Student: The target is a bacterial DUF1064 domain-containing protein: MKKKSYRGTRCEKRTMSKCADGVARTYSVLESKYADKLEADPNVKEFRCQVLLEGLDIGKYCSDFVATKVDGELMVRECVYRKHLTKPMTAKLLDASRNFWRRRWVEDWGIVVDKKEDADGEKPTD

The starting nanobody, numbered sequentially, is: QVQLVESGGGSVQAGGSLRLSCAASGSTTLNDVSGWFRQAPGKEREGVAALMGFIGHTYYADSVKGRFTVSLDNAKNTVYLQMNSLKPEDTALYYCAADFAGPGPGKIYSDVEYWGQGTQVTVSA

The two are predicted to dock like this:
Amino acid sequence: MKKKSYRGTRCEKRTMSKCADGVARTYSVLESKYADKLEADPNVKEFRCQVLLEGLDIGKYCSDFVATKVDGELMVRECVYRKHLTKPMTAKLLDASRNFWRRRWVEDWGIVVDKKEDADGEKPTD
Amino acid sequence: QVQLVESGGGSVQAGGSLRLSCAASGSTTLNDVSGWFRQAPGKEREGVAALMGFIGHTYYADSVKGRFTVSLDNAKNTVYLQMNSLKPEDTALYYCAADFAGPGPGKIYSDVEYWGQGTQVTVSA
């Protein structure tokens, strides 16, 4: 199973009314911040965390956020720290996710990255 | 090898209800994308309803929203179409479909991997 693993970080669980099962499960500060953004976004009706994508050539992978917008269309966001953007495996996983969702007629797909200030301030664990 | 078997079609008066079933066998799962298309006499085939079972997300053609409900029973590998408040214009041959892509329900065509044989629904005034 290629579920994303964030070393040294436990799953953070928070009650959020727009989360489909009531509890947002996030594994990084970046994800936690983006969950707050989704909760506050008037165009978001509900969202899900850690949605398992099956059938990928690269194996199992979870999309970090899948949201239903108020117009009924889906939105997918993958949270990626800037320090990982140069890694070839990161590019392969993102491409697999994008292709997975495009085949299912989800066009609103994107990545969410940390701010440069936040990236520098997360030492010493990186 | 995937086989899709529809059942539940028939004749009903306007205002009535029918429930279509589509059981899948073989190596396919209906938990990804599955759903229903229909073709009325003299018209092109159109998407009616679709379900992404793994997240429970549904799509409906505008003409059936509020009247039709698509659902999935993973244990039986069966997708359903509950049709309420039926109208004569719902008369059509209804097809189960699986593993399809493209523009989705309410469109003329999507790339469909697996089709059923169809079940007739006739709604009389």

Tutor: All structures and binding effects here are computed, and would need confirming by experiment.

Student: Round one is His57Arg. In CDR2, His57 hydrogen-bonds to the target's Gly72 backbone and rests against Leu74. Would the predictions make me regret ordering it?

Tutor: Probably; predicted binding gets much worse, with no reliable pose. Arginine may be too long to reproduce that close backbone contact.

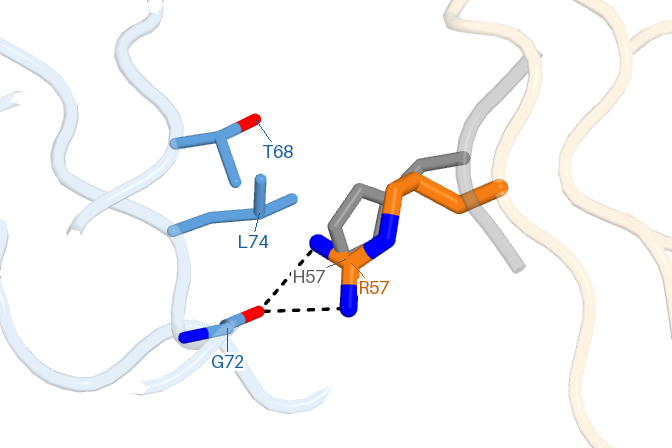
His57Arg near target Thr68, Gly72 and Leu74, with the old side chain gray, the new one orange and target residues blue. The close-ups each come from a single predicted structure, whose polar contacts are dashed; the text goes by what most predictions agree on, which may be fewer bonds.

Student: CDR1's Asp32 forms a salt bridge with target Arg104. Is predicted binding enhanced by Asp32Ala?

Tutor: No, diminished, and the binder's placement becomes uncertain. Alanine cannot pair with the arginine's charge, which likely explains the loss.

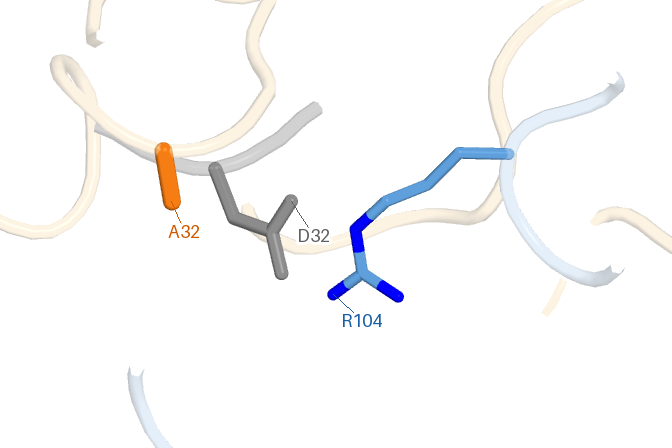
Asp32Ala beside target Arg104.

Student: CDR3's Asp99 makes a salt bridge with target Arg103. Tag Asp99Asn as better, worse or a tie.

Tutor: Better, by prediction, so it becomes the reference. Asn99 has no stable target contact, which leaves the gain unexplained. This salt bridge appears dispensable.

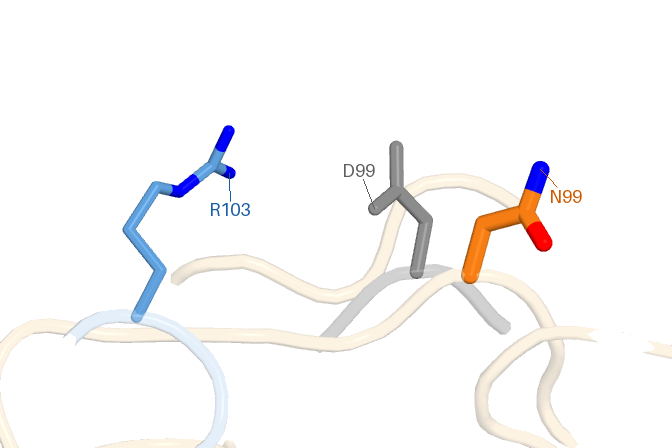
Asp99Asn beside target Arg103.

Student: CDR2's Phe54 nestles against target Val51, Phe100 and Trp101. Is predicted binding gained or reduced with Phe54Asp?

Tutor: Greatly reduced, and no convincing pose emerges. Swapping a ring for a small carboxylate probably sacrifices packing and puts charge in a greasy patch.

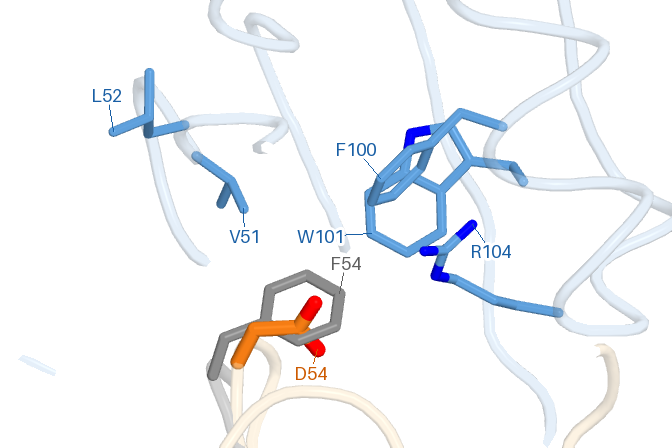
Phe54Asp laid onto the earlier pose, near target Val51, Phe100, Trp101 and Arg104.

Student: The binder's Pro105, in CDR3, leans on the target's Trp105. Summarise the predicted consequence of Pro105Ala.

Tutor: Essentially unaltered binding, so the reference stays. Ala105 makes no lasting contact, suggesting that this proline's packing contributes little.

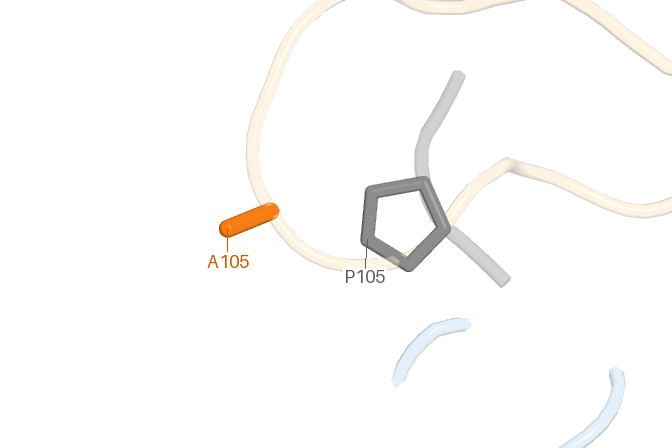
Pro105Ala, with the old binder laid onto the new pose and no target residue close enough to draw.

Student: CDR2's Met52 touches target Leu74. Is Met52Trp predicted to bind less well than the reference?

Tutor: Yes, far less well, without a dependable pose. A rigid indole may not fit where flexible methionine does.

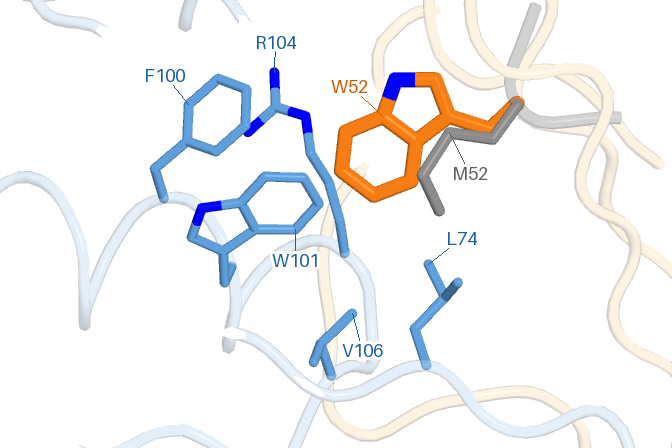
Met52Trp near target Leu74, Trp101, Arg104 and Val106.

Student: Back to Phe54, against target Val51, Phe100 and Trp101. Is Phe54Val an order I'd regret?

Tutor: Probably; modelled binding falls sharply and the pose is uncertain. Hydrophobicity alone seems insufficient, as valine lacks the ring's reach and flat face.

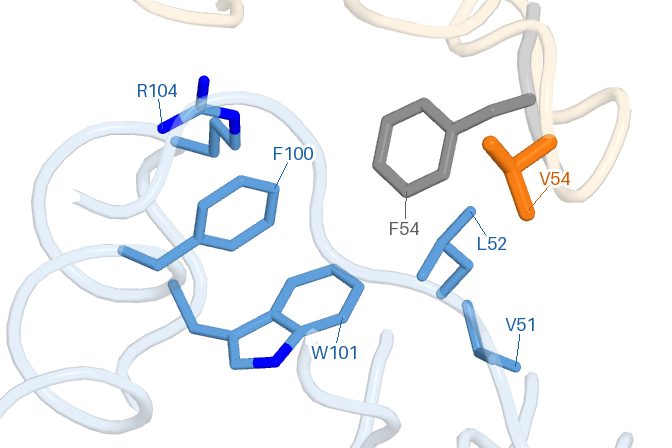
Phe54Val near target Val51, Phe100, Trp101 and Arg104.

Student: This round combines Ile55Val and Phe100Leu. CDR2's Ile55 makes a backbone hydrogen bond to target Arg48 and contacts Arg48, Val51, Leu74 and Trp101. The binder's Phe100, in CDR3, lies against target Trp105. Is predicted binding enhanced?

Tutor: Yes, enhanced, and both mutations carry forward. Val55 keeps the hydrogen bond and the packing with Arg48 and Val51, Leu100 just grazes target Arg103, and binder Met52 gains contact with Trp101. Smaller side chains may let the loops settle, but neither mutation can be credited alone.

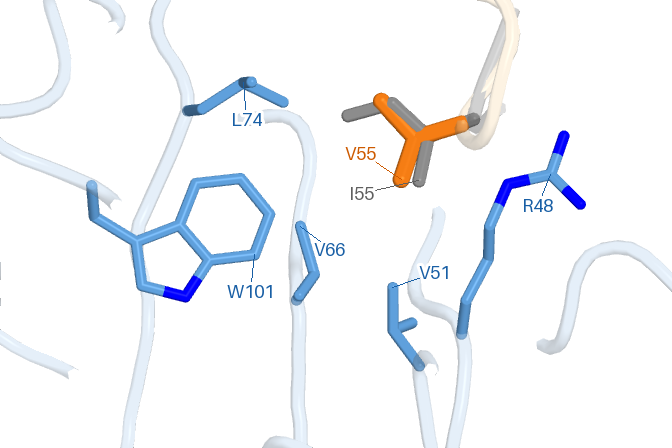
Ile55Val near target Arg48, Val51, Leu74 and Trp101.

Student: CDR3's Lys107 only brushes target Trp105. Is Lys107Arg better, worse or a tie?

Tutor: Better in the predictions, making it the new reference. Arg107 forms a salt bridge with target Glu73, hydrogen-bonds to Trp105's backbone and packs against that residue. Its broad guanidinium group probably serves several partners more readily than lysine's amine.

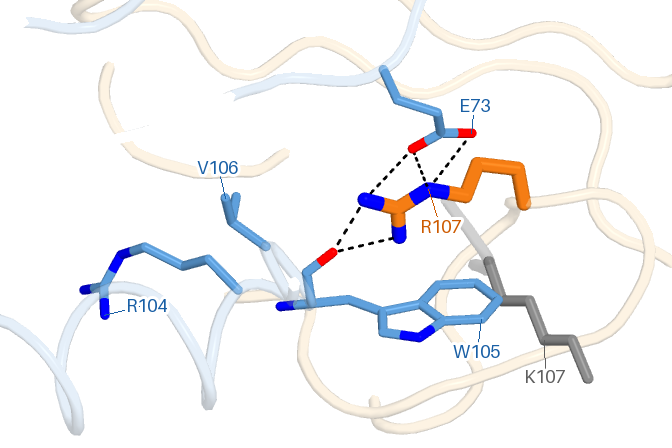
Lys107Arg near target Glu73, Arg104, Trp105 and Val106.

Student: Phe54 now contacts target Val51, Phe100, Trp101 and Arg104. Does Phe54Trp gain or lose predicted binding?

Tutor: It loses a great deal, and no trustworthy pose is found. With aspartate and valine also faring badly, the site seems to suit a ring of phenylalanine's size.

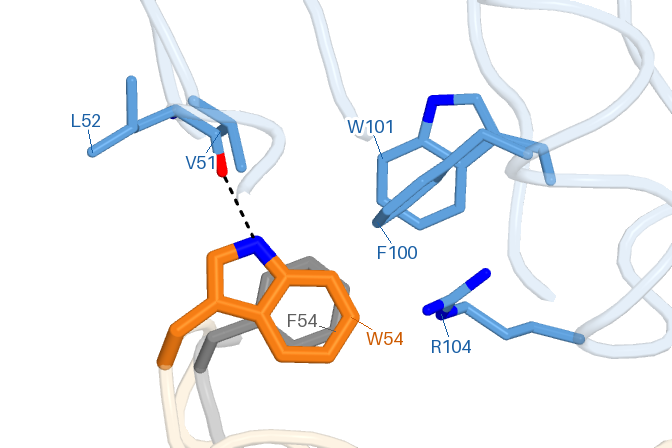
Phe54Trp near target Val51, Phe100, Trp101 and Arg104.

Student: Val55 has its backbone bond to target Arg48 and packs with Arg48 and Val51, while CDR3's Pro103 rests on target Trp105. Summarise the prediction for Val55Thr plus Pro103Ala.

Tutor: Greatly reduced binding, with the docking left unclear. Threonine adds polarity at a nonpolar contact and alanine loosens the loop; either or both could be responsible.

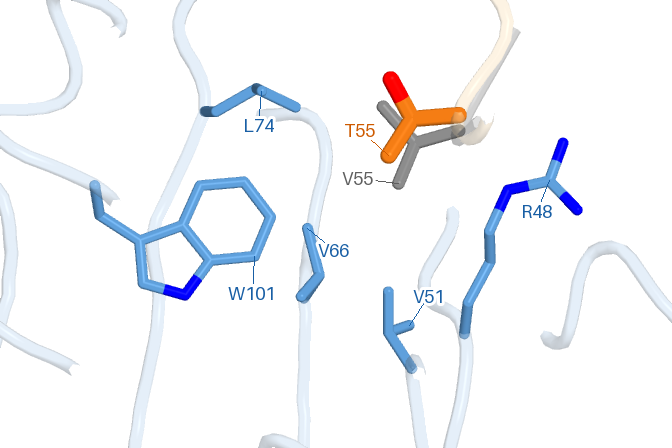
Val55Thr near target Arg48, Val51, Leu74 and Trp101.

Student: CDR2's Gly56 has no consistent target contact. Is Gly56Asp expected to bind less well than the reference?

Tutor: No, it is predicted to bind better, and becomes the reference. Asp56 lightly touches target Arg48. Opposite charges may help, although no salt bridge appears.

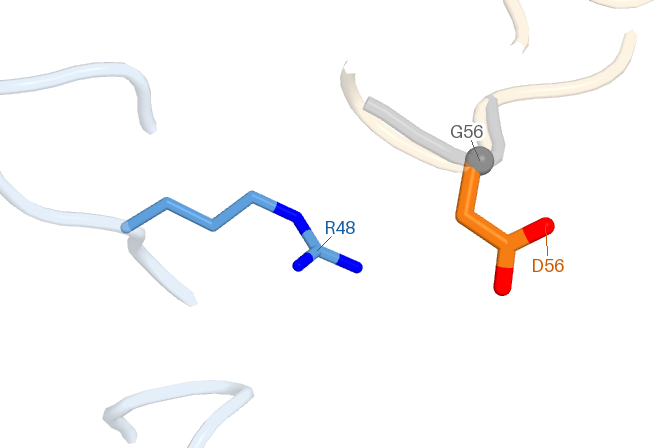
Gly56Asp beside target Arg48.

Student: CDR3's Gly104 skims target Trp105. Would I regret ordering Gly104Tyr?

Tutor: Probably; computed binding is much worse. Tyr104 finds no steady partner on the target. The loop may need glycine's compactness or backbone freedom here.

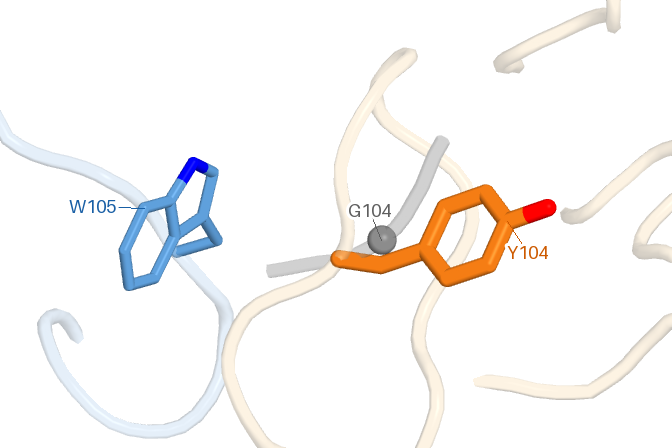
Gly104Tyr beside target Trp105.

Student: Arg107 pairs with target Glu73 and holds Trp105 through packing and a bond to its backbone. Does Arg107Ala enhance predicted binding?

Tutor: No, it is strongly diminished. Ala107 keeps none of those contacts, and binder Pro103 also leaves Trp105. The arginine apparently anchors this stretch of CDR3.

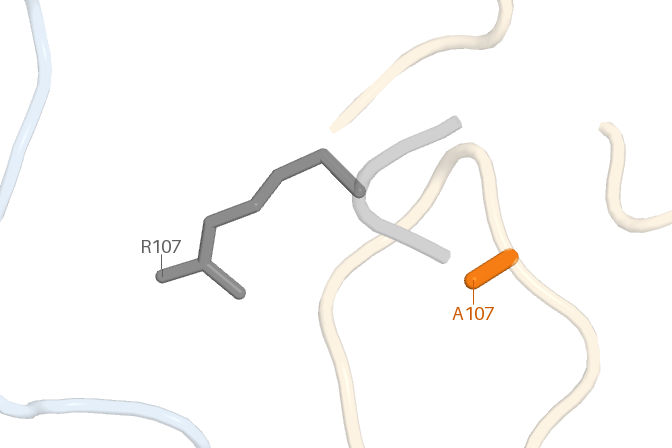
Arg107Ala, with the old binder laid onto the new pose and no target residue close enough to draw.

Student: CDR3's Gly102 shares a backbone-to-backbone hydrogen bond with target Arg103. How would you tag Gly102Gln?

Tutor: Worse, by a wide predicted margin. Gln102 lies against target Trp105 instead. Binder Arg107 loses its salt bridge and hydrogen bond, and binder Tyr109 loses its bond to the target's Arg104 backbone. The added side chain probably displaces the loop.

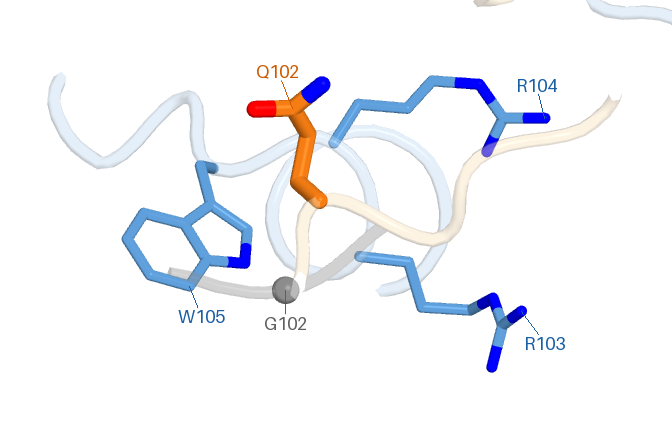
Gly102Gln near target Arg103, Arg104 and Trp105.

Student: Pro103 sits against target Trp105. Is predicted binding gained or reduced with Pro103Val?

Tutor: Heavily reduced. Val103 still touches Trp105, but binder Arg107 loses its hold on both Glu73 and Trp105. Proline's rigidity may be what positions the arginine.

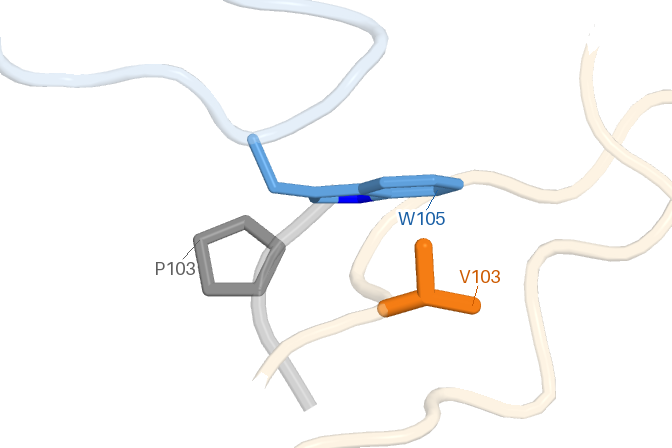
Pro103Val beside target Trp105, with the old binder laid onto the new pose.

Student: Returning to Gly104 and its slight touch on target Trp105, what is the predicted consequence of Gly104Asp?

Tutor: Much reduced binding. Asp104 makes a backbone hydrogen bond to Trp105, and binder Met52, Tyr59 and Pro105 pick up contacts with target Arg104, Trp105 and Glu107, respectively. However, binder Pro103 comes off Trp105. As with tyrosine, replacing glycine may distort the loop, and the new contacts don't compensate.

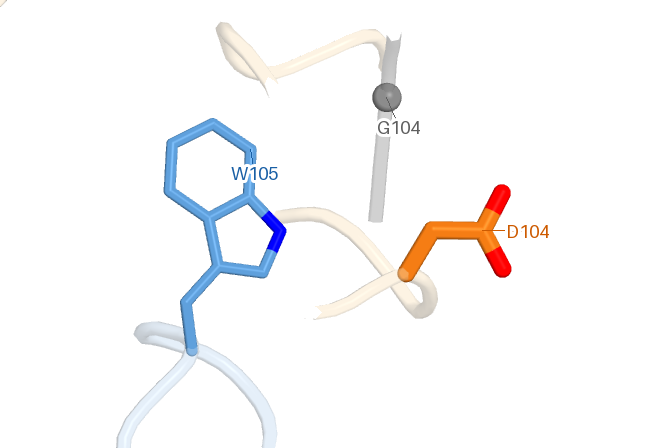
Gly104Asp beside target Trp105.

Student: Which design is best overall?

Tutor: The one carrying Ile55Val, Gly56Asp, Asp99Asn, Phe100Leu and Lys107Arg. It has a confidently modelled interface and is predicted to bind far better than the start: QVQLVESGGGSVQAGGSLRLSCAASGSTTLNDVSGWFRQAPGKEREGVAALMGFVDHTYYADSVKGRFTVSLDNAKNTVYLQMNSLKPEDTALYYCAANLAGPGPGRIYSDVEYWGQGTQVTVSA

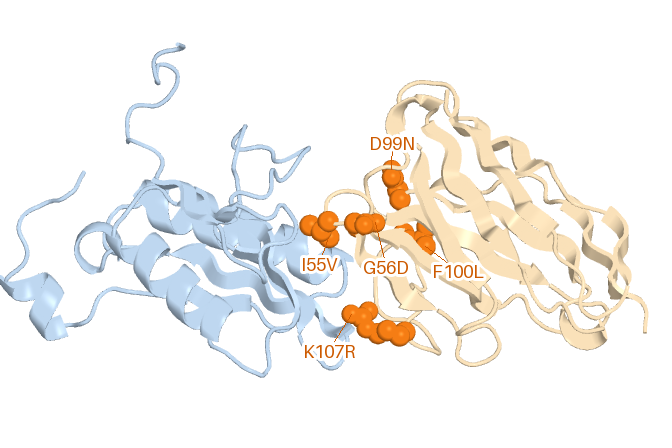
The final complex, with the target pale blue, the binder pale orange and side chains that differ from the start as orange spheres.

Student: What does this target want from a binder?

Tutor: In CDR2, the predictions favor phenylalanine at 54 against the target's Val51, Phe100, Trp101 and Arg104. Around it, they favor flexible Met52 on target Leu74, His57 bonding to the target's Gly72 backbone, and a small hydrophobe at 55 with an acid at 56 near target Arg48. In CDR1, Asp32 supplies the partner for target Arg104.

In CDR3, they favor arginine at 107, linking target Glu73 and Trp105, with Tyr109 against target Arg104 and Trp105. Binder Gly102, Pro103 and Gly104 seem to supply the necessary loop shape. Position 99 does better with asparagine than aspartate, and 105 tolerates alanine.

They argue against resizing Phe54, adding bulk at 52 or 57, stripping the charge from 32 or 107, and altering that glycine-proline-glycine stretch, even when a replacement makes new contacts.